Client: Which surface of the target does this nanobody cover?

Consultant: It covers several loops and the neighboring helices and strands of 5-formyltetrahydrofolate cyclo-ligase from Jeotgalibacillus, a patch mixing aromatic and charged residues. All structures and binding effects here are model predictions, with no assay behind them.

Client: The target sequence is: MNKKQLRRDKQQQLLSISEESYNKRSCRIHESLFSLKQWQDSSTIGITVSRFPEVDTRRIIERCWEEKKKVAVPRCIPKSRQMIFYELTSFGQLEETFFGLLEPTTTLTPVLSQDIDFLVVPGLLYERNGYRLGFGGGYYDRFLEKYEGKTVSLCFEEQLTDHLPIEHYDLPVKTLIGEGWVKEIV

The starting nanobody, numbered sequentially rather than by an antibody scheme, is: QVQLQESGGGLVQPGGSLRLSCAASGFTLRLYDMSWVRQAPGEGREWVSSIYAFKGELRYADSVKGRFTIARDNVKNTLYLLMDSLKSDDTAVYYCARVLRLFFNITPSWGQGTQVTVSS

Co-folded model of the target and the binder:
Amino acid sequence: MNKKQLRRDKQQQLLSISEESYNKRSCRIHESLFSLKQWQDSSTIGITVSRFPEVDTRRIIERCWEEKKKVAVPRCIPKSRQMIFYELTSFGQLEETFFGLLEPTTTLTPVLSQDIDFLVVPGLLYERNGYRLGFGGGYYDRFLEKYEGKTVSLCFEEQLTDHLPIEHYDLPVKTLIGEGWVKEIV
Amino acid sequence: QVQLQESGGGLVQPGGSLRLSCAASGFTLRLYDMSWVRQAPGEGREWVSSIYAFKGELRYADSVKGRFTIARDNVKNTLYLLMDSLKSDDTAVYYCARVLRLFFNITPSWGQGTQVTVSS
Repeated sequence: MNKKQLRRDKQQQLLSISEESYNKRSCRIHESLFSLKQWQDSSTIGITVSRFPEVDTRRIIERCWEEKKKVAVPRCIPKSRQMIFYELTSFGQLEETFFGLLEPTTTLTPVLSQDIDFLVVPGLLYERNGYRLGFGGGYYDRFLEKYEGKTVSLCFEEQLTDHLPIEHYDLPVKTLIGEGWVKEIV
Repeated sequence: QVQLQESGGGLVQPGGSLRLSCAASGFTLRLYDMSWVRQAPGEGREWVSSIYAFKGELRYADSVKGRFTIARDNVKNTLYLLMDSLKSDDTAVYYCARVLRLFFNITPSWGQGTQVTVSS
């Protein structure tokens, strides 16, 4: 099974999740996340601003601000497939790009990777030892090459798989958080 | 199999109104981010408005805020753009797009477009 077909098939499955189920299941994942000591002890959180059907991160970002944690959100550089993280203090600091997608403005303060002590890593599928199938850009794989902080991925049950094509250069996340459970891998 | 068919364009005087429709087939419109994008003669494509999957959060370009309204009819599987207070600058081909966002990878599916001409 090639990665392109696997991504398309899984995306279609995730898009069928009802709005009610999506909200409830995201909330259960949030509860597990906020209970982690690693989360509680962290000061600067690297995280994407999610869109359905990704696990909802907007409430996570709001919780960061309530707890006085810094939020760093990425902006991608397509030419080099690198990411620059910027500190976000409100959703109003996101700019609309082509198709109305939201990214942090480049006038915001950059956050260096060594200053992010807790990174939420997105993905489409997760193998139980923390390996991920991403969305095809390789952005997080490049970032993770030099990132030494804590890594966490949030997943719905449909995103778990027994069979993931893993290359030797793929880097796993250290913790998986699902609906009512946490699995620390390293 | 995915099809988007725009309609409702035409010639209109400045200050006038039009309602564009985009009939969708081959997919459930509510499950995707949907956008209107326009292209004026000799210009690149310009994003106009979006409605996000499920919750239906609405976004508008600054150039159209307060004048245009995006709407979705999930029963008819149809996207609308209600355009009021039209200006000559709004003259363009208007495209309906289904937007598939996979992380940072954006894959649009386009309709064929409908011409809007604003002139006296």

What does the first step, E57K in CDR2, do?

Consultant: Binder E57 has no lasting target contact, and reversing its charge gives a predicted loss. The variant cannot be placed reliably, so contacts offer no explanation.

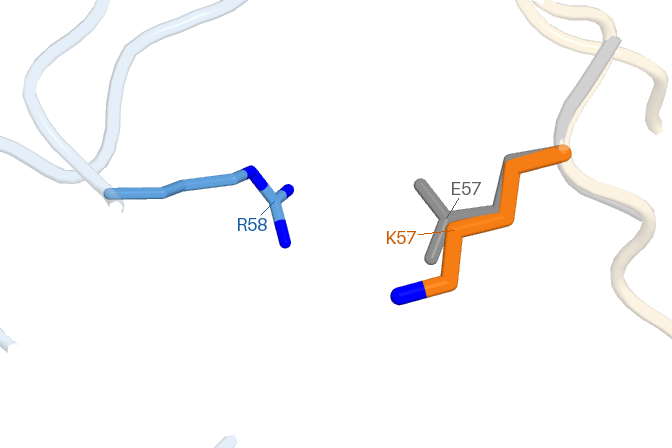
E57K laid onto the earlier pose near target R58, with the old side chain gray, the new one orange and the target blue. Each close-up shows one of several predicted models, with close polar atoms joined by dashes; the text goes by what most predictions agree on, which may be fewer bonds.

Client: And S35M/S50Y?

Consultant: Binder S35 in CDR1 grazes target F99, and binder S50 in CDR2 hydrogen-bonds to that residue's backbone. The pair brings a predicted loss, with an uncertain pose. Larger side chains may crowd this loop, though neither mutation can be blamed alone.

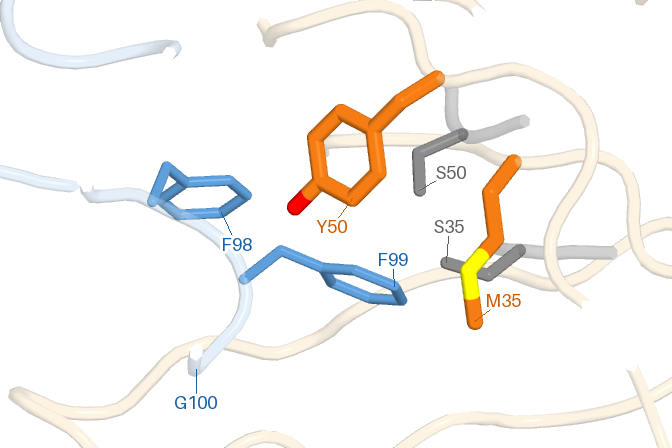
S35M/S50Y beside target F98, F99 and G100.

Client: What about I106P in CDR3?

Consultant: The isoleucine rests against target F99 and L101. A loss is predicted, and no dependable pose emerges. Proline may sacrifice that packing while constraining the loop.

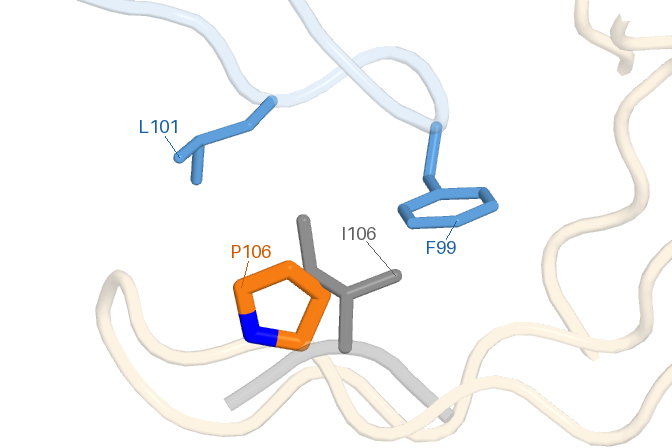
I106P with target F99 and L101.

Client: How does F103I fare?

Consultant: This CDR3 ring lies against target P122 and F135. The step is a predicted loss, with the binder's placement unresolved. Being hydrophobic is apparently not enough here.

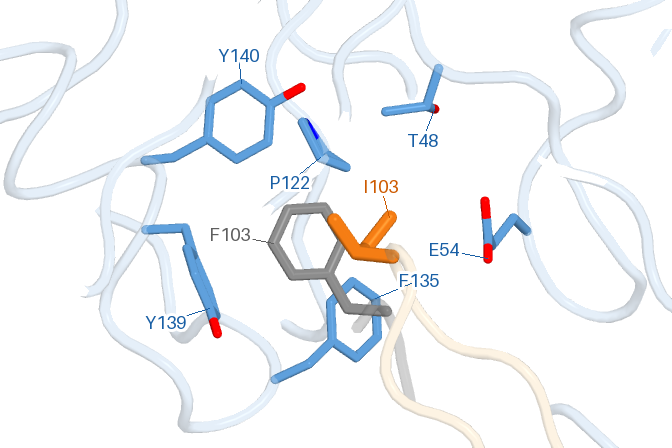
F103I near target E54, P122 and F135.

Client: And F103M?

Consultant: It replaces the same ring on target P122 and F135, and is also a predicted loss. Without a trustworthy pose, I can only infer that a flexible hydrophobic chain is no substitute either.

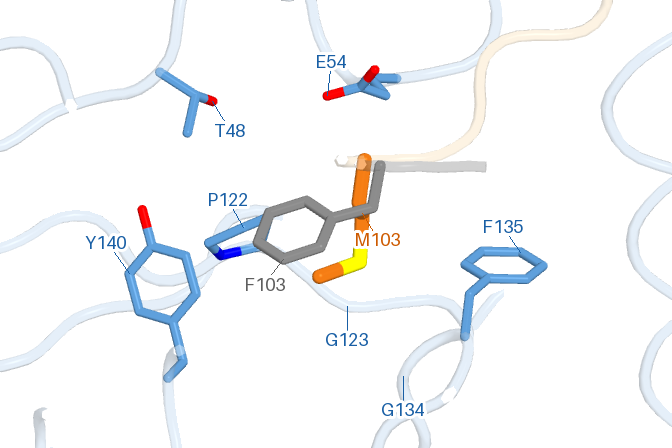
F103M near target P122, G134 and F135.

Client: What happens with Y52R/R59Y in CDR2?

Consultant: Binder Y52 touches target R51 and hydrogen-bonds to the backbone of target G100, while binder R59 forms a salt bridge with target E96. Together the mutations give a predicted loss and no clear pose. Removing the bridge or putting a positive charge near target R51 could each contribute.

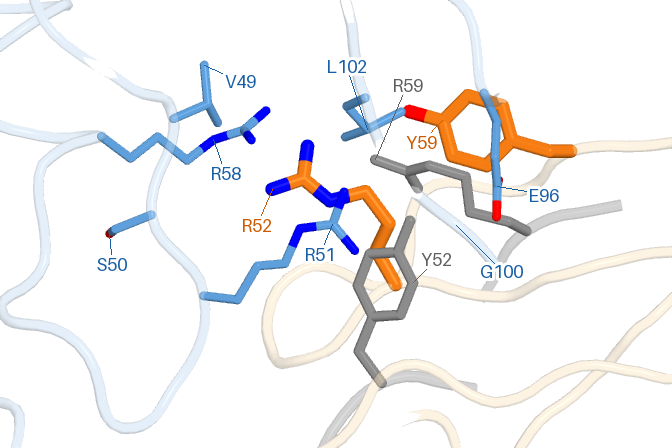
Y52R/R59Y with target R51, E96 and G100.

Client: And L102K in CDR3?

Consultant: The leucine sits against target Q11 and F135. The result is a predicted loss, so the starting design remains the current lead. Lysine's placement is uncertain, but burying a charge there would probably be costly.

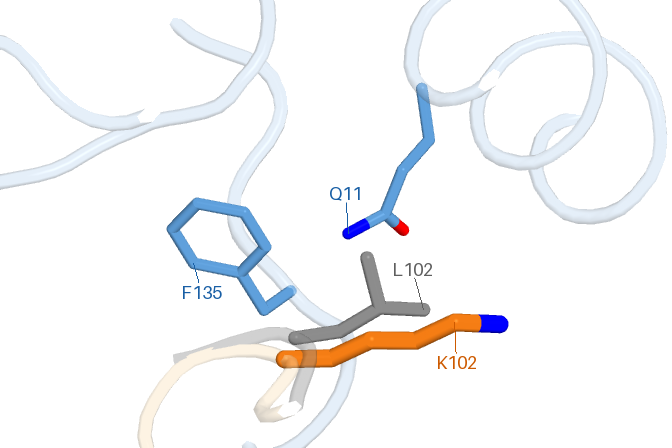
L102K beside target Q11 and F135.

Client: What does F103G do?

Consultant: It removes the ring that meets target P122 and F135. This is a predicted gain and becomes the current lead. The glycine backbone hydrogen-bonds to target E54, while binder F104 loses contact with target Y140. Since isoleucine and methionine both rank below phenylalanine, the benefit may come from glycine's backbone freedom more than from reduced size.

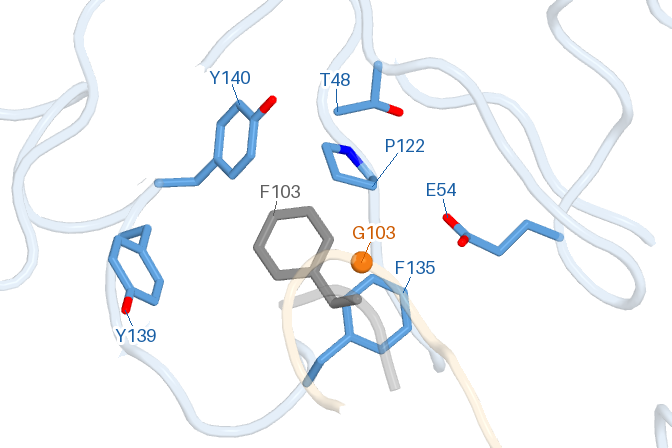
F103G near target E54, P122, F135 and Y140.

Client: With that carried forward, what about R101I?

Consultant: Binder R101 in CDR3 leans on target R51 and L101, bringing two positive charges close. Predicted binding is essentially unchanged, and the mutation is not kept. Isoleucine still touches target R51, but binder G103 loses its bond to target E54. Relief from repulsion may offset the lost contacts.

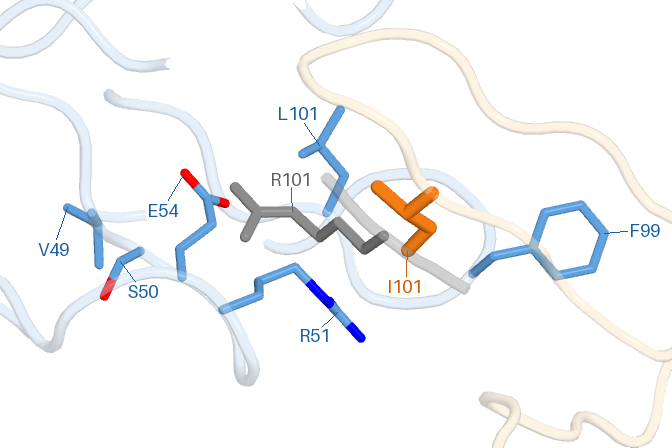
R101I with target R51, E54 and L101.

Client: And R101Y/P108V?

Consultant: Again the arginine touches target R51 and L101, while binder P108, also in CDR3, touches target F99. A large predicted gain makes this the current lead. Tyrosine and valine keep those respective partners, though binder G103's bond to target E54 disappears. Tyrosine plausibly offers broad packing without repulsion, but this step cannot separate the two mutations.

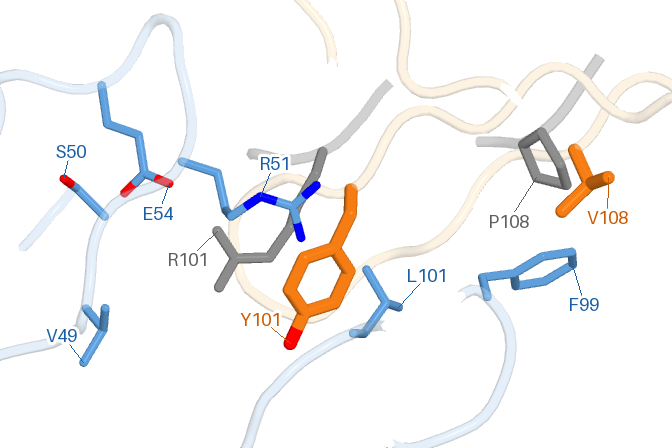
R101Y/P108V with target R51, F99 and L101.

Client: What if Y101I follows?

Consultant: It takes away the ring lying on target R51 and L101, and the predicted loss is large. Isoleucine reaches both residues, and binder G103 regains its bond to target E54. However, binder V37 leaves target F98, and binder S50 loses its bond to target F99. With isoleucine roughly matching arginine earlier, this suggests that tyrosine contributes more than charge removal.

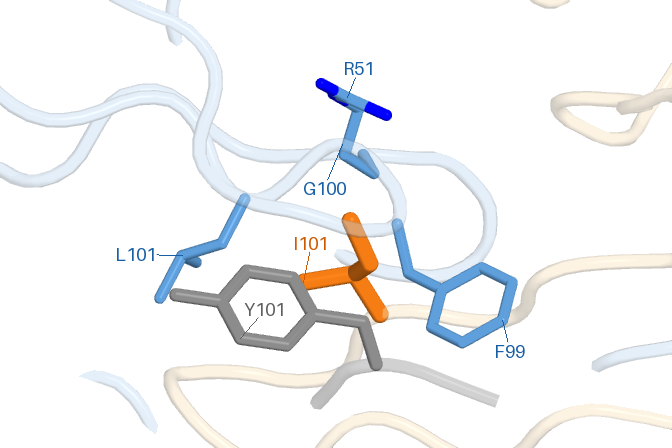
Y101I beside target R51, F99 and L101.

Client: How about Y52R alone?

Consultant: In the starting pose, this tyrosine contacts target R51 and the backbone of target G100. The step produces a large predicted loss. Arginine instead meets target L102, and binder W47 and S50 lose contacts with target F99 and G100. Repulsion from target R51 may unsettle this side of the interface.

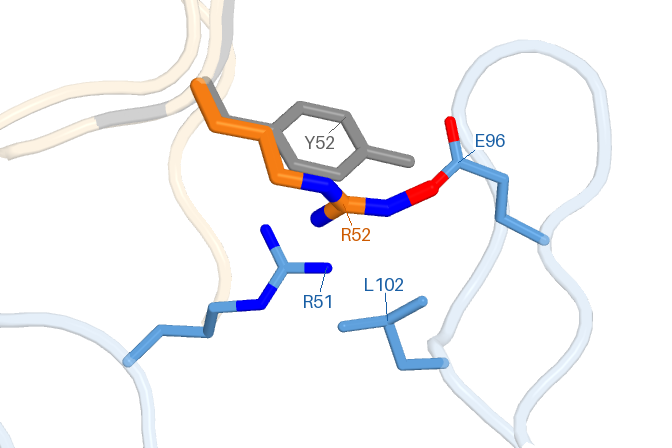
Y52R near target R51, E96 and L102, with the old binder laid onto the new pose.

Client: And A97I, at the base of CDR3?

Consultant: The alanine only brushes target F99. Here too, a large loss is predicted. Isoleucine presses against that ring, but the binder's framework gives up contacts: V37 with target F98 and F99, and W47 with target F98. The extra bulk seems to push the target loop out of its seat.

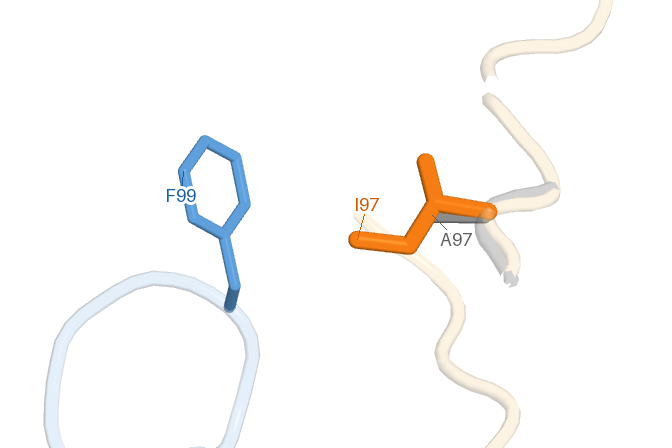
A97I beside target F99, with the old binder laid onto the new pose.

Client: What about D33W in CDR1?

Consultant: The aspartate forms a salt bridge with target R51. Replacing it brings a large predicted loss. Tryptophan touches target R51, G100 and L101 and hydrogen-bonds to the backbone of target F99, but framework contacts with target F98 vanish. The additions probably cannot repay the lost charge pair and disturbed packing.

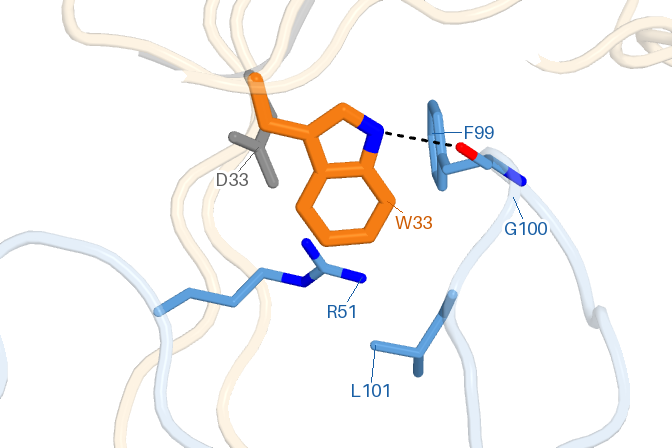
D33W with target R51, F99, G100 and L101.

Client: And N105D in CDR3?

Consultant: The asparagine hydrogen-bonds to the backbone of target F135. The outcome is a large predicted loss, leaving the current lead unchanged. Aspartate finds no stable partner, and the binder shifts, shedding contacts around target F99. A likely reason is that asparagine's amide can donate a hydrogen bond, whereas a carboxylate cannot.

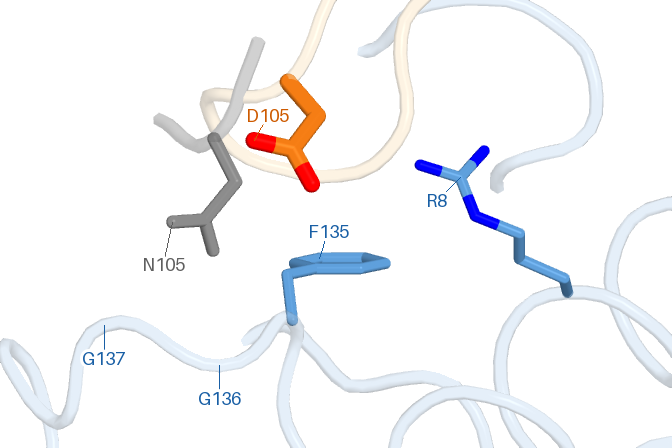
N105D near target R8, F135, G136 and G137.

Client: What does L29F do?

Consultant: Binder L29 in CDR1 makes no persistent target contact. This step yields a predicted gain and becomes the current lead. Phenylalanine has no steady partner either, but binder L31 now touches target S16, and binder Y101 adds hydrogen bonds to target Q11 and F99. Some contacts go, including binder R30's salt bridge with target E19. The effect looks indirect, perhaps a reshaping of CDR1, though the contacts do not settle it.

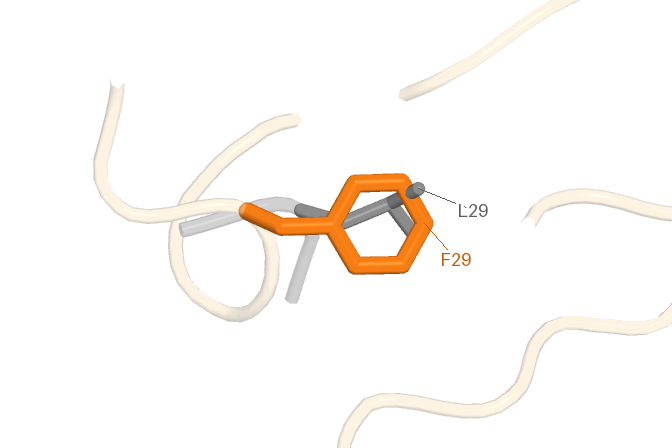
L29F with the old binder laid onto the new pose and no target residue near enough to draw.

Client: Which design ranks highest overall?

Consultant: L29F/R101Y/F103G/P108V, a large predicted gain over the start, with a confidently modelled interface. Its sequence is: QVQLQESGGGLVQPGGSLRLSCAASGFTFRLYDMSWVRQAPGEGREWVSSIYAFKGELRYADSVKGRFTIARDNVKNTLYLLMDSLKSDDTAVYYCARVLYLGFNITVSWGQGTQVTVSS

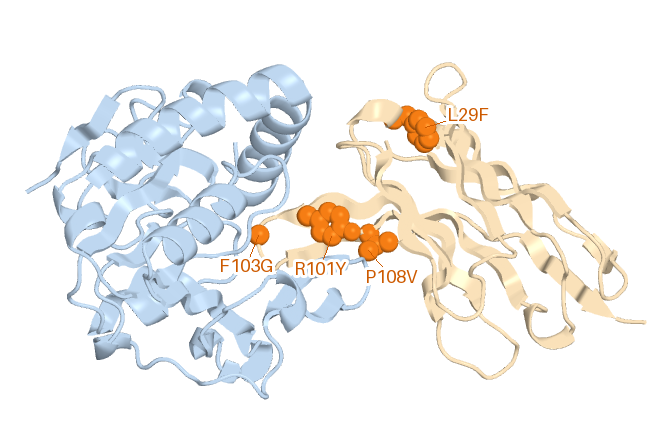
The whole final complex, with the target pale blue, the binder pale orange and side chains that differ from the start as orange spheres.

Client: So what does this target want from a binder?

Consultant: The predictions favor a hydrophobic cradle for target F99, formed by binder V37, W47, V99, I106, V108 and W110, with small residues at binder position 97 and possibly 35 and 50. Near target R51, they favor the binder's aspartate at 33 and tyrosine at 101, and tyrosine over arginine at 52. Around target F135, they prefer a binder with leucine at 102, glycine at 103 and asparagine at 105. Phenylalanine at binder position 29 appears to help indirectly.

They disfavor crowding the cradle, proline at binder position 106, new positive charges at 52, 57 or 102, and a negative charge at 105. An added contact is unlikely to improve predicted binding if it costs the fit of the surrounding interface.